Shaping a Minibinder Against a Bacterial Hydrolase

The surface this binder covers, on a hydrolase from Pseudomonadota, is built from helices and neighboring loops. Hydrophobic side chains lie there among serines, asparagines and several aspartates.

The target sequence is: MTTQFNNNNNNIDKNSALLVMDFQTTILNNFLPQDRAEDVIRNTSSLISATRAAGIPIIYVSVEFREGYPEVSQNNIIFSSIKDNGILITNSESSAIHDDIFPQENEIVIIKRRVGAFSFTELEMVLRTQGIETLILAGVTTSGVILSTVSQAFDLDYRLVIASDCCADPDHDTHVFLLEKILSQHAVVTSSSEISKYWV

The 79-residue minibinder starts as: GPKTFAQKVEEQTIYAFDNGDLDAKFYFFWAISVYRNPEGHMIELSDDDLAELKAVLIKVARKYFSPEGAEDFIEILNS

This is the structural model for those sequences.
């Protein structure tokens, strides 16, 4: 039996996929300070390149709504705010994935209408079909898609790795708090460079 | 009259917690981020709205989390 390291090296390599979530122009431009958005885009683009080179699958997740927002419940305080601001309409510039993050033709894009990547989507079906057991998470925002998806995936028995510098939040202190105190209880939290280092 | 933002947050989080909804903790922590930077969430909140939201978040923290957990959350709300 090989000595168990802290789980991130062995678990990352076995049946892993990178989830790239909500790297959409409107979210990056309006929900993040510009310097944070530039950093998270650069780090995530680098992680995507390394992950592709290693032959590890990448699945994109985007949030978007039909005109008139038929998918938005007024009981949902988050998406009622999105509707009030008139953003994330399907096939609009507001829902477009950032050019530096953009998927290749062979990479799946899952469309969600809630915060968590599993909510009313085909994500679990795709992951199970591909035999994926470990999820590497990159996404904006930390208090949004990352937190919600970790909660869902943990209860679905996935091993979880969060690329800490590939996540950002409108409030940086909340981002740090969530990674250090909350998300770390359910996931390995490590940098994109550490993750890339183990793509051998 | 119409419900304030804080009243909506309270209702959503209490309902989710009371029903064992996996999204309960998510709504709570998202609302902490909103409290700390509402403009970054494209949400306009007055000083009165913020004070009410803080009070709601402290109440929810104390009701549904351990004393140690609640103190961590209250600390970030006060910083």
């Amino acid at each position: 039996m090989t000595t168990q390291f802290n789980n991130n090296n062995n678990n990352i390599d076995k049946n892993s996929a990178l989830l790239v979530m909500d790297f959409q122009t409107t979210i990056l431009n309006n929900f993040l300070p510009q310097d944070r958005a530039e950093d998270v885009i650069r780090n995530t683009s680098s992680l995507i390149s390394a992950t592709r080179a290693a032959g590890i699958p990448i699945i994109y997740v985007s949030v978007e709504f039909r005109e008139g927002y038929p998918e938005v419940s007024q009981n949902n305080i988050i998406f009622s705010s999105i509707k009030d601001n008139g953003i994330l309409i399907t096939n609009s510039e507001s829902s477009a994935i950032h050019d530096d993050i953009f998927p290749q033709e062979n990479e799946i894009v899952i469309i969600k209408r809630r915060v968590g990547a599993f909510s009313f989507t085909e994500l679990e079906m795709v992951l199970r079909t591909q035999g994926i057991e470990t999820l590497i998470l990159a996404g904006v925002t930390t208090s949004g898609v990352i937190l919600s998806t970790v909660s869902q995936a943990f209860d679905l028995d996935y091993r979880l790795v969060i690329a800490s510098d590939c996540c950002a939040d409108p409030d940086h202190d909340t981002h740090v708090f969530l990674l250090e105190k909350i998300l770390s209880q359910h996931a390995v939290v490590t940098s994109s460079s550490e993750i890339s280092k183990y793509w051998v | 009259g119409p419900k304030t933002f804080a009243q909506k947050v309270e209702e959503q989080t209490i309902y989710a917690f009371d029903n064992g909804d996996l999204d309960a903790k998510f709504y709570f922590f998202w609302a902490i981020s909103v409290y700390r930077n509402p403009e970054g969430h494209m949400i306009e909140l007055s000083d009165d709205d913020l004070a009410e939201l803080k009070a709601v978040l402290i109440k929810v923290a104390r009701k549904y989390f351990s004393p140690e957990g609640a103190e961590d959350f209250i600390e970030i709300l006060n910083s």

All structures and binding effects described here are computed rather than measured. Each round alters the current lead, the best design so far, and substitutions carry forward only if they improve on it.

Taken on its own, Asp23Glu appears binding-neutral in the predictions. In the binder's second helix, Asp23 only grazes target Ser148, whereas the longer glutamate hydrogen-bonds to both Ser148 and Gln152. The new bonds may merely repay the cost of taking polar groups out of water. The starting design remains the current lead.

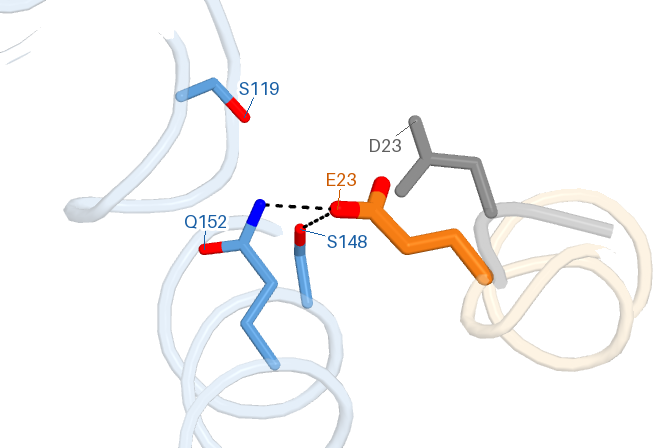
Asp23Glu near target Ser148 and Gln152, with the old side chain gray, the new one orange and target residues blue. Throughout, dashed lines are the polar contacts of just the one model drawn; the discussion ignores those that don't recur across predictions.

In the second round, Met42Gly makes for a far worse predicted binder. This loop methionine lies against target Asn30, Phe31 and Asn85. Glycine keeps the backbone hydrogen bond to Asn85 but gives up the packing, and binder Arg36 also loses its packing against target Asp173. The missing side chain, perhaps with a looser loop, likely explains the drop. Met42 stays.

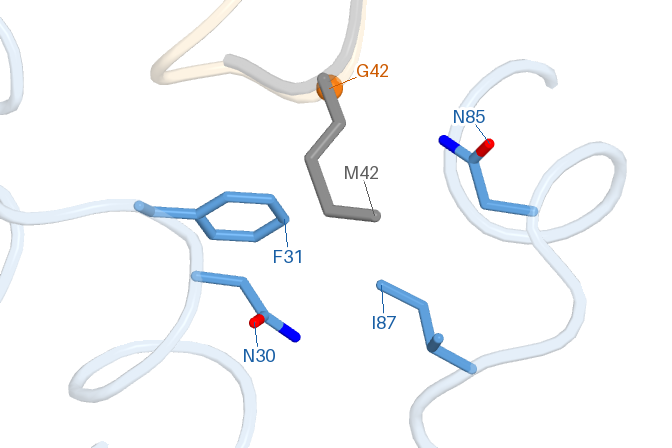
Met42Gly beside target Asn30, Phe31, Asn85 and Ile87.

The computed consequence of Phe73Ile is strengthened binding. Both side chains reach target Phe177 from the binder's fourth helix, and elsewhere binder Leu22 gains contact with target Asp155. The smaller residue may let the helices settle differently, though the local contacts offer no clear explanation. This variant becomes the current lead.

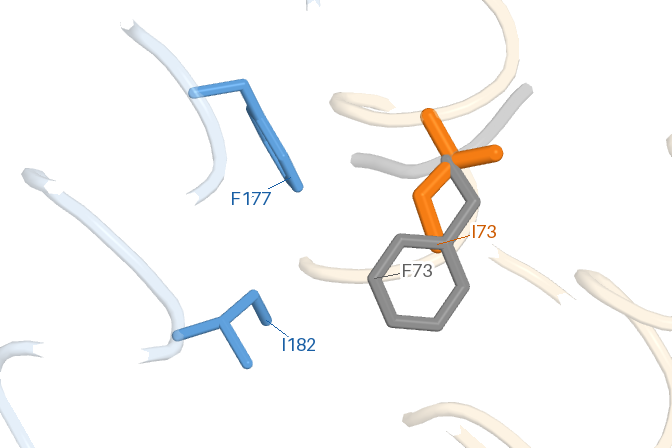
Phe73Ile with target Phe177 and Ile182.

The Ile32Asn change seems to do nothing to predicted binding. Whether hydrophobic or polar, this second-helix residue only brushes target Thr174, so there is probably little to gain or lose. Ile32 is retained.

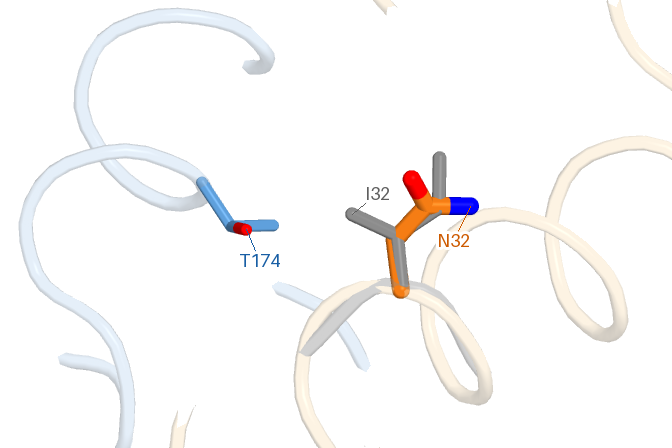
Ile32Asn near target Thr174.

With Gly69Met and Ile76Leu together, modelled binding is improved. Both lie in the fourth helix. Gly69 has no consistent contact with the target, but methionine reaches its Phe177, Lys181 and Ile182. Leu76 keeps isoleucine's contact with target Phe177 and adds Asp173, while binder Asp23 gains a hydrogen bond to target Ser148. Fuller burial of the patch around Phe177 is a plausible cause, although neither substitution can be credited alone. Both enter the current lead.

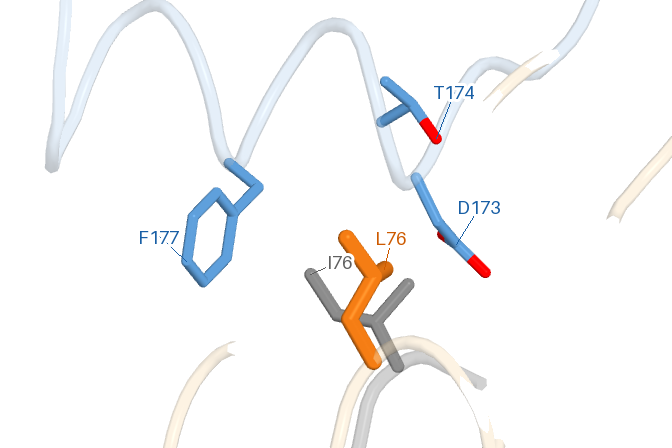
Ile76Leu against target Asp173, Thr174 and Phe177.

Taken together, Arg36Lys and Asn37Val are predicted to be binding-neutral. At the end of the second helix, lysine preserves arginine's salt bridges to target Asp171 and Asp173, with less packing. In the adjoining loop, valine trades asparagine's hydrogen bond to the backbone of target Pro170 for packing against Pro170 and Asp171. Conserved charge and offsetting contacts may explain the tie, and neither substitution is kept.

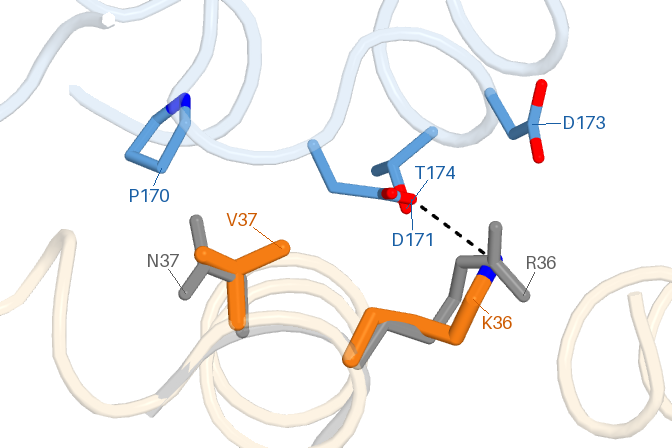
Arg36Lys and Asn37Val beside target Pro170, Asp171 and Asp173.

In round seven, Phe29His with Met42Arg makes for a worse predicted binder. From the second helix, Phe29 sits among target Leu147, Phe177, Leu178 and Ile182; the more polar histidine loses Phe177, as does binder Met69. Arg42 still meets target Asn30 and Phe31, adding a hydrogen bond to the Asn30 backbone, but loses Asn85. Polarity may be costly at either site, and the pair cannot show which. Both are discarded.

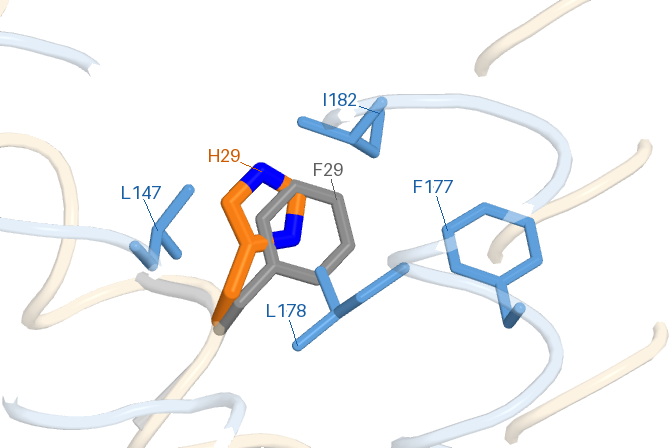
Phe29His among target Leu147, Phe177, Leu178 and Ile182.

The expected consequence of Ser33His is greatly weakened binding. This second-helix serine hydrogen-bonds to target Asp169 and touches Thr174. Histidine keeps both interactions, bonds to target Ser143 and presses against Asp169, Pro170 and Asp171. However, binder Asn37 and His41 lose their hold on Pro170, and Arg36 its packing against target Asp173. The ring probably crowds the site and displaces its neighbors, so serine stays.

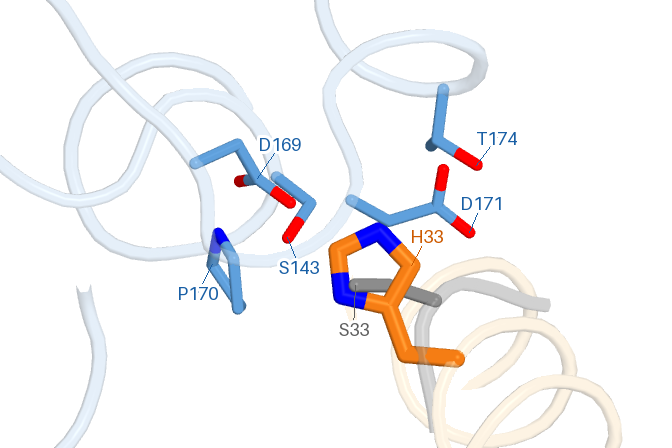
Ser33His with target Ser143, Asp169, Pro170, Asp171 and Thr174.

At the same position, Ser33Glu seems to hurt predicted binding. Glutamate hydrogen-bonds to target Ser143 and contacts Asp171 and Thr174, but replaces serine's bond to Asp169 with a negative charge close to that aspartate. Binder Phe26 also slips from target Leu147 and Ser148. Repulsion probably contributes, and the two replacements together suggest that this site prefers a small side chain. The current lead is unchanged.

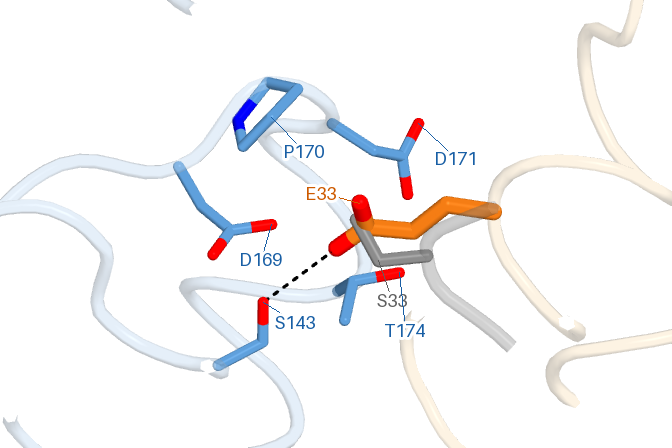
Ser33Glu near target Ser143, Asp169, Asp171 and Thr174.

Under Asp72Met, computed binding is preserved. In the fourth helix, Asp72 touches target Phe177 and forms a salt bridge with Lys181. Methionine lies against both, so its packing may compensate for the lost ion pair. Asp72 remains.

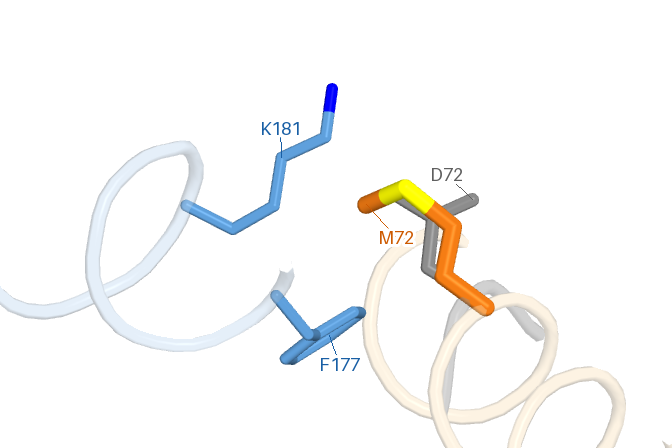
Asp72Met beside target Phe177 and Lys181.

On its own, His41Trp appears neutral for predicted binding. The loop histidine rests on target Pro170, and tryptophan keeps that contact while extending to Thr141. The contacts do not reveal why the larger ring brings no benefit, and it is not adopted.

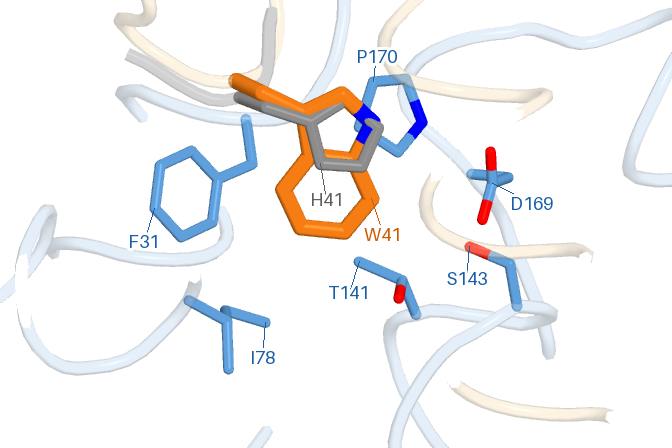
His41Trp with surrounding target residues, including Thr141 and Pro170.

In round twelve, Phe26Met makes for a better predicted binder. From the second helix, Phe26 fits among target Ile78, Val115, Ser143, Gly144, Leu147 and Ser148, and methionine keeps all but Ser143. Meanwhile, binder Gln12 gains packing against target Ile77 and a hydrogen bond to its backbone, and binder Tyr27 meets target Ile78. A flexible chain may suit this recess better than a rigid ring, letting its neighbors settle closer. Met26 joins the current lead.

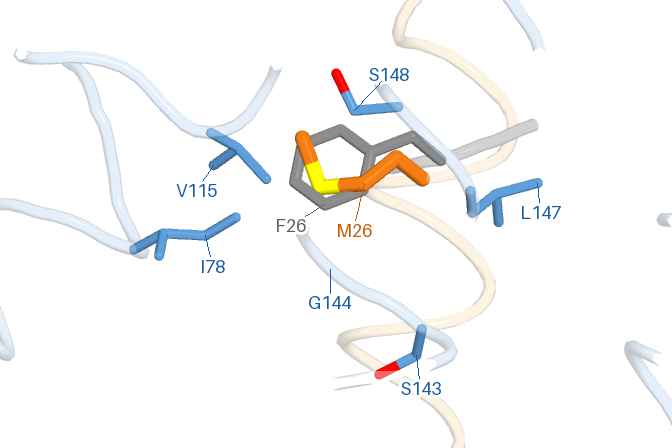
Phe26Met among target Ile78, Val115, Ser143, Gly144, Leu147 and Ser148.

The modelled consequence of Ile32Met is preserved binding. Like isoleucine and asparagine, methionine makes only glancing contact with target Thr174, which again suggests a peripheral position. The substitution is set aside.

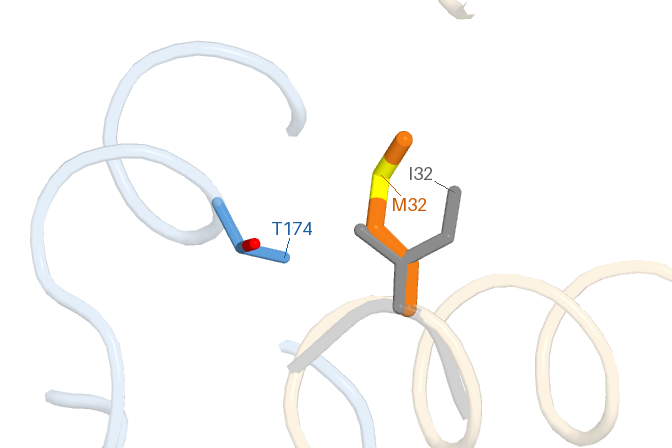
Ile32Met near target Thr174.

The paired change of Lys8Thr and Met69Leu seems to leave predicted binding where it is. In the first helix, threonine touches target Ile77 as lysine does. Leu69 keeps target Phe177 and Ile182 but loses Lys181, and binder Gln12 loses its hydrogen bond to Ile77. Retaining the hydrophobic contacts may be enough, though opposing effects could also cancel. Neither substitution carries forward.

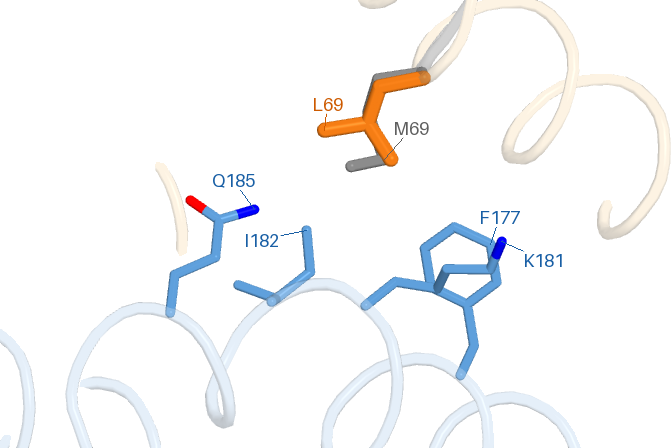
Met69Leu with target Phe177, Lys181, Ile182 and Gln185.

Binding under Trp30Leu is expected to be preserved. This second-helix tryptophan spans target Ile77 and Ile78, whereas leucine reaches only Ile78. Binder Gln12 and Met26 also lose contact with these isoleucines, but binder Asp23 gains a hydrogen bond to target Gln152, and binder Met42 picks up target Ser81 and Ile87. These shifts may balance out, and Trp30 stays.

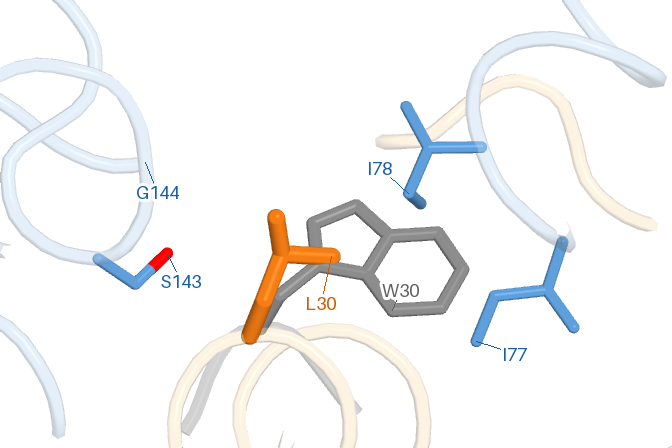
Trp30Leu beside target Ile77, Ile78, Ser143 and Gly144.

The best design overall carries Phe26Met, Gly69Met, Phe73Ile and Ile76Leu. Its interface is modelled with confidence, and it is predicted to bind far better than the start.

Its sequence is: GPKTFAQKVEEQTIYAFDNGDLDAKMYFFWAISVYRNPEGHMIELSDDDLAELKAVLIKVARKYFSPEMAEDIIELLNS

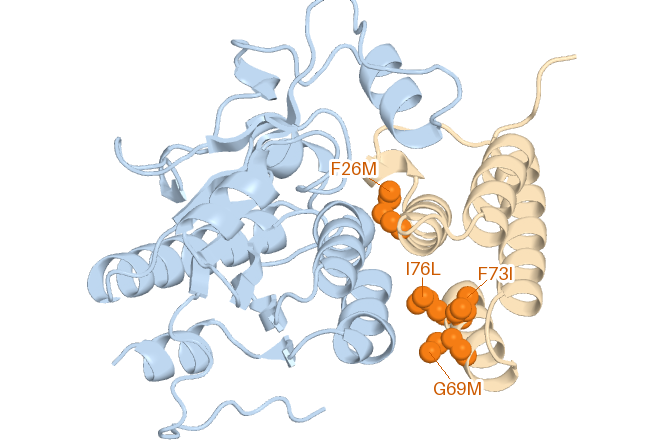
The final complex, with the target pale blue, the binder pale orange and the side chains that differ from the start as orange spheres.

Against this target, the predictions favor hydrophobic packing from the binder's second helix, its fourth helix and a loop between them. In the second helix, they prefer methionine to phenylalanine at position 26, alongside Phe29 and either tryptophan or leucine at 30. In the fourth, they favor nonaromatic hydrophobic side chains around target Phe177: isoleucine at 73, and methionine at 69 together with leucine at 76, with leucine apparently also serving at 69. In the loop, they favor methionine at 42, lying against target Phe31.

Facing the target's acidic stretch from Asp169 to Asp173, the favored designs keep a small hydrogen-bonding serine at binder position 33 and a positive charge at 36, although removing that charge is untested. The substitutions tried at binder positions 8, 23, 32, 37, 41 and 72 make little computed difference, even when they add contacts. The predictions argue against bulk or negative charge at 33, removing the side chain at 42, and making 29 and 42 polar together.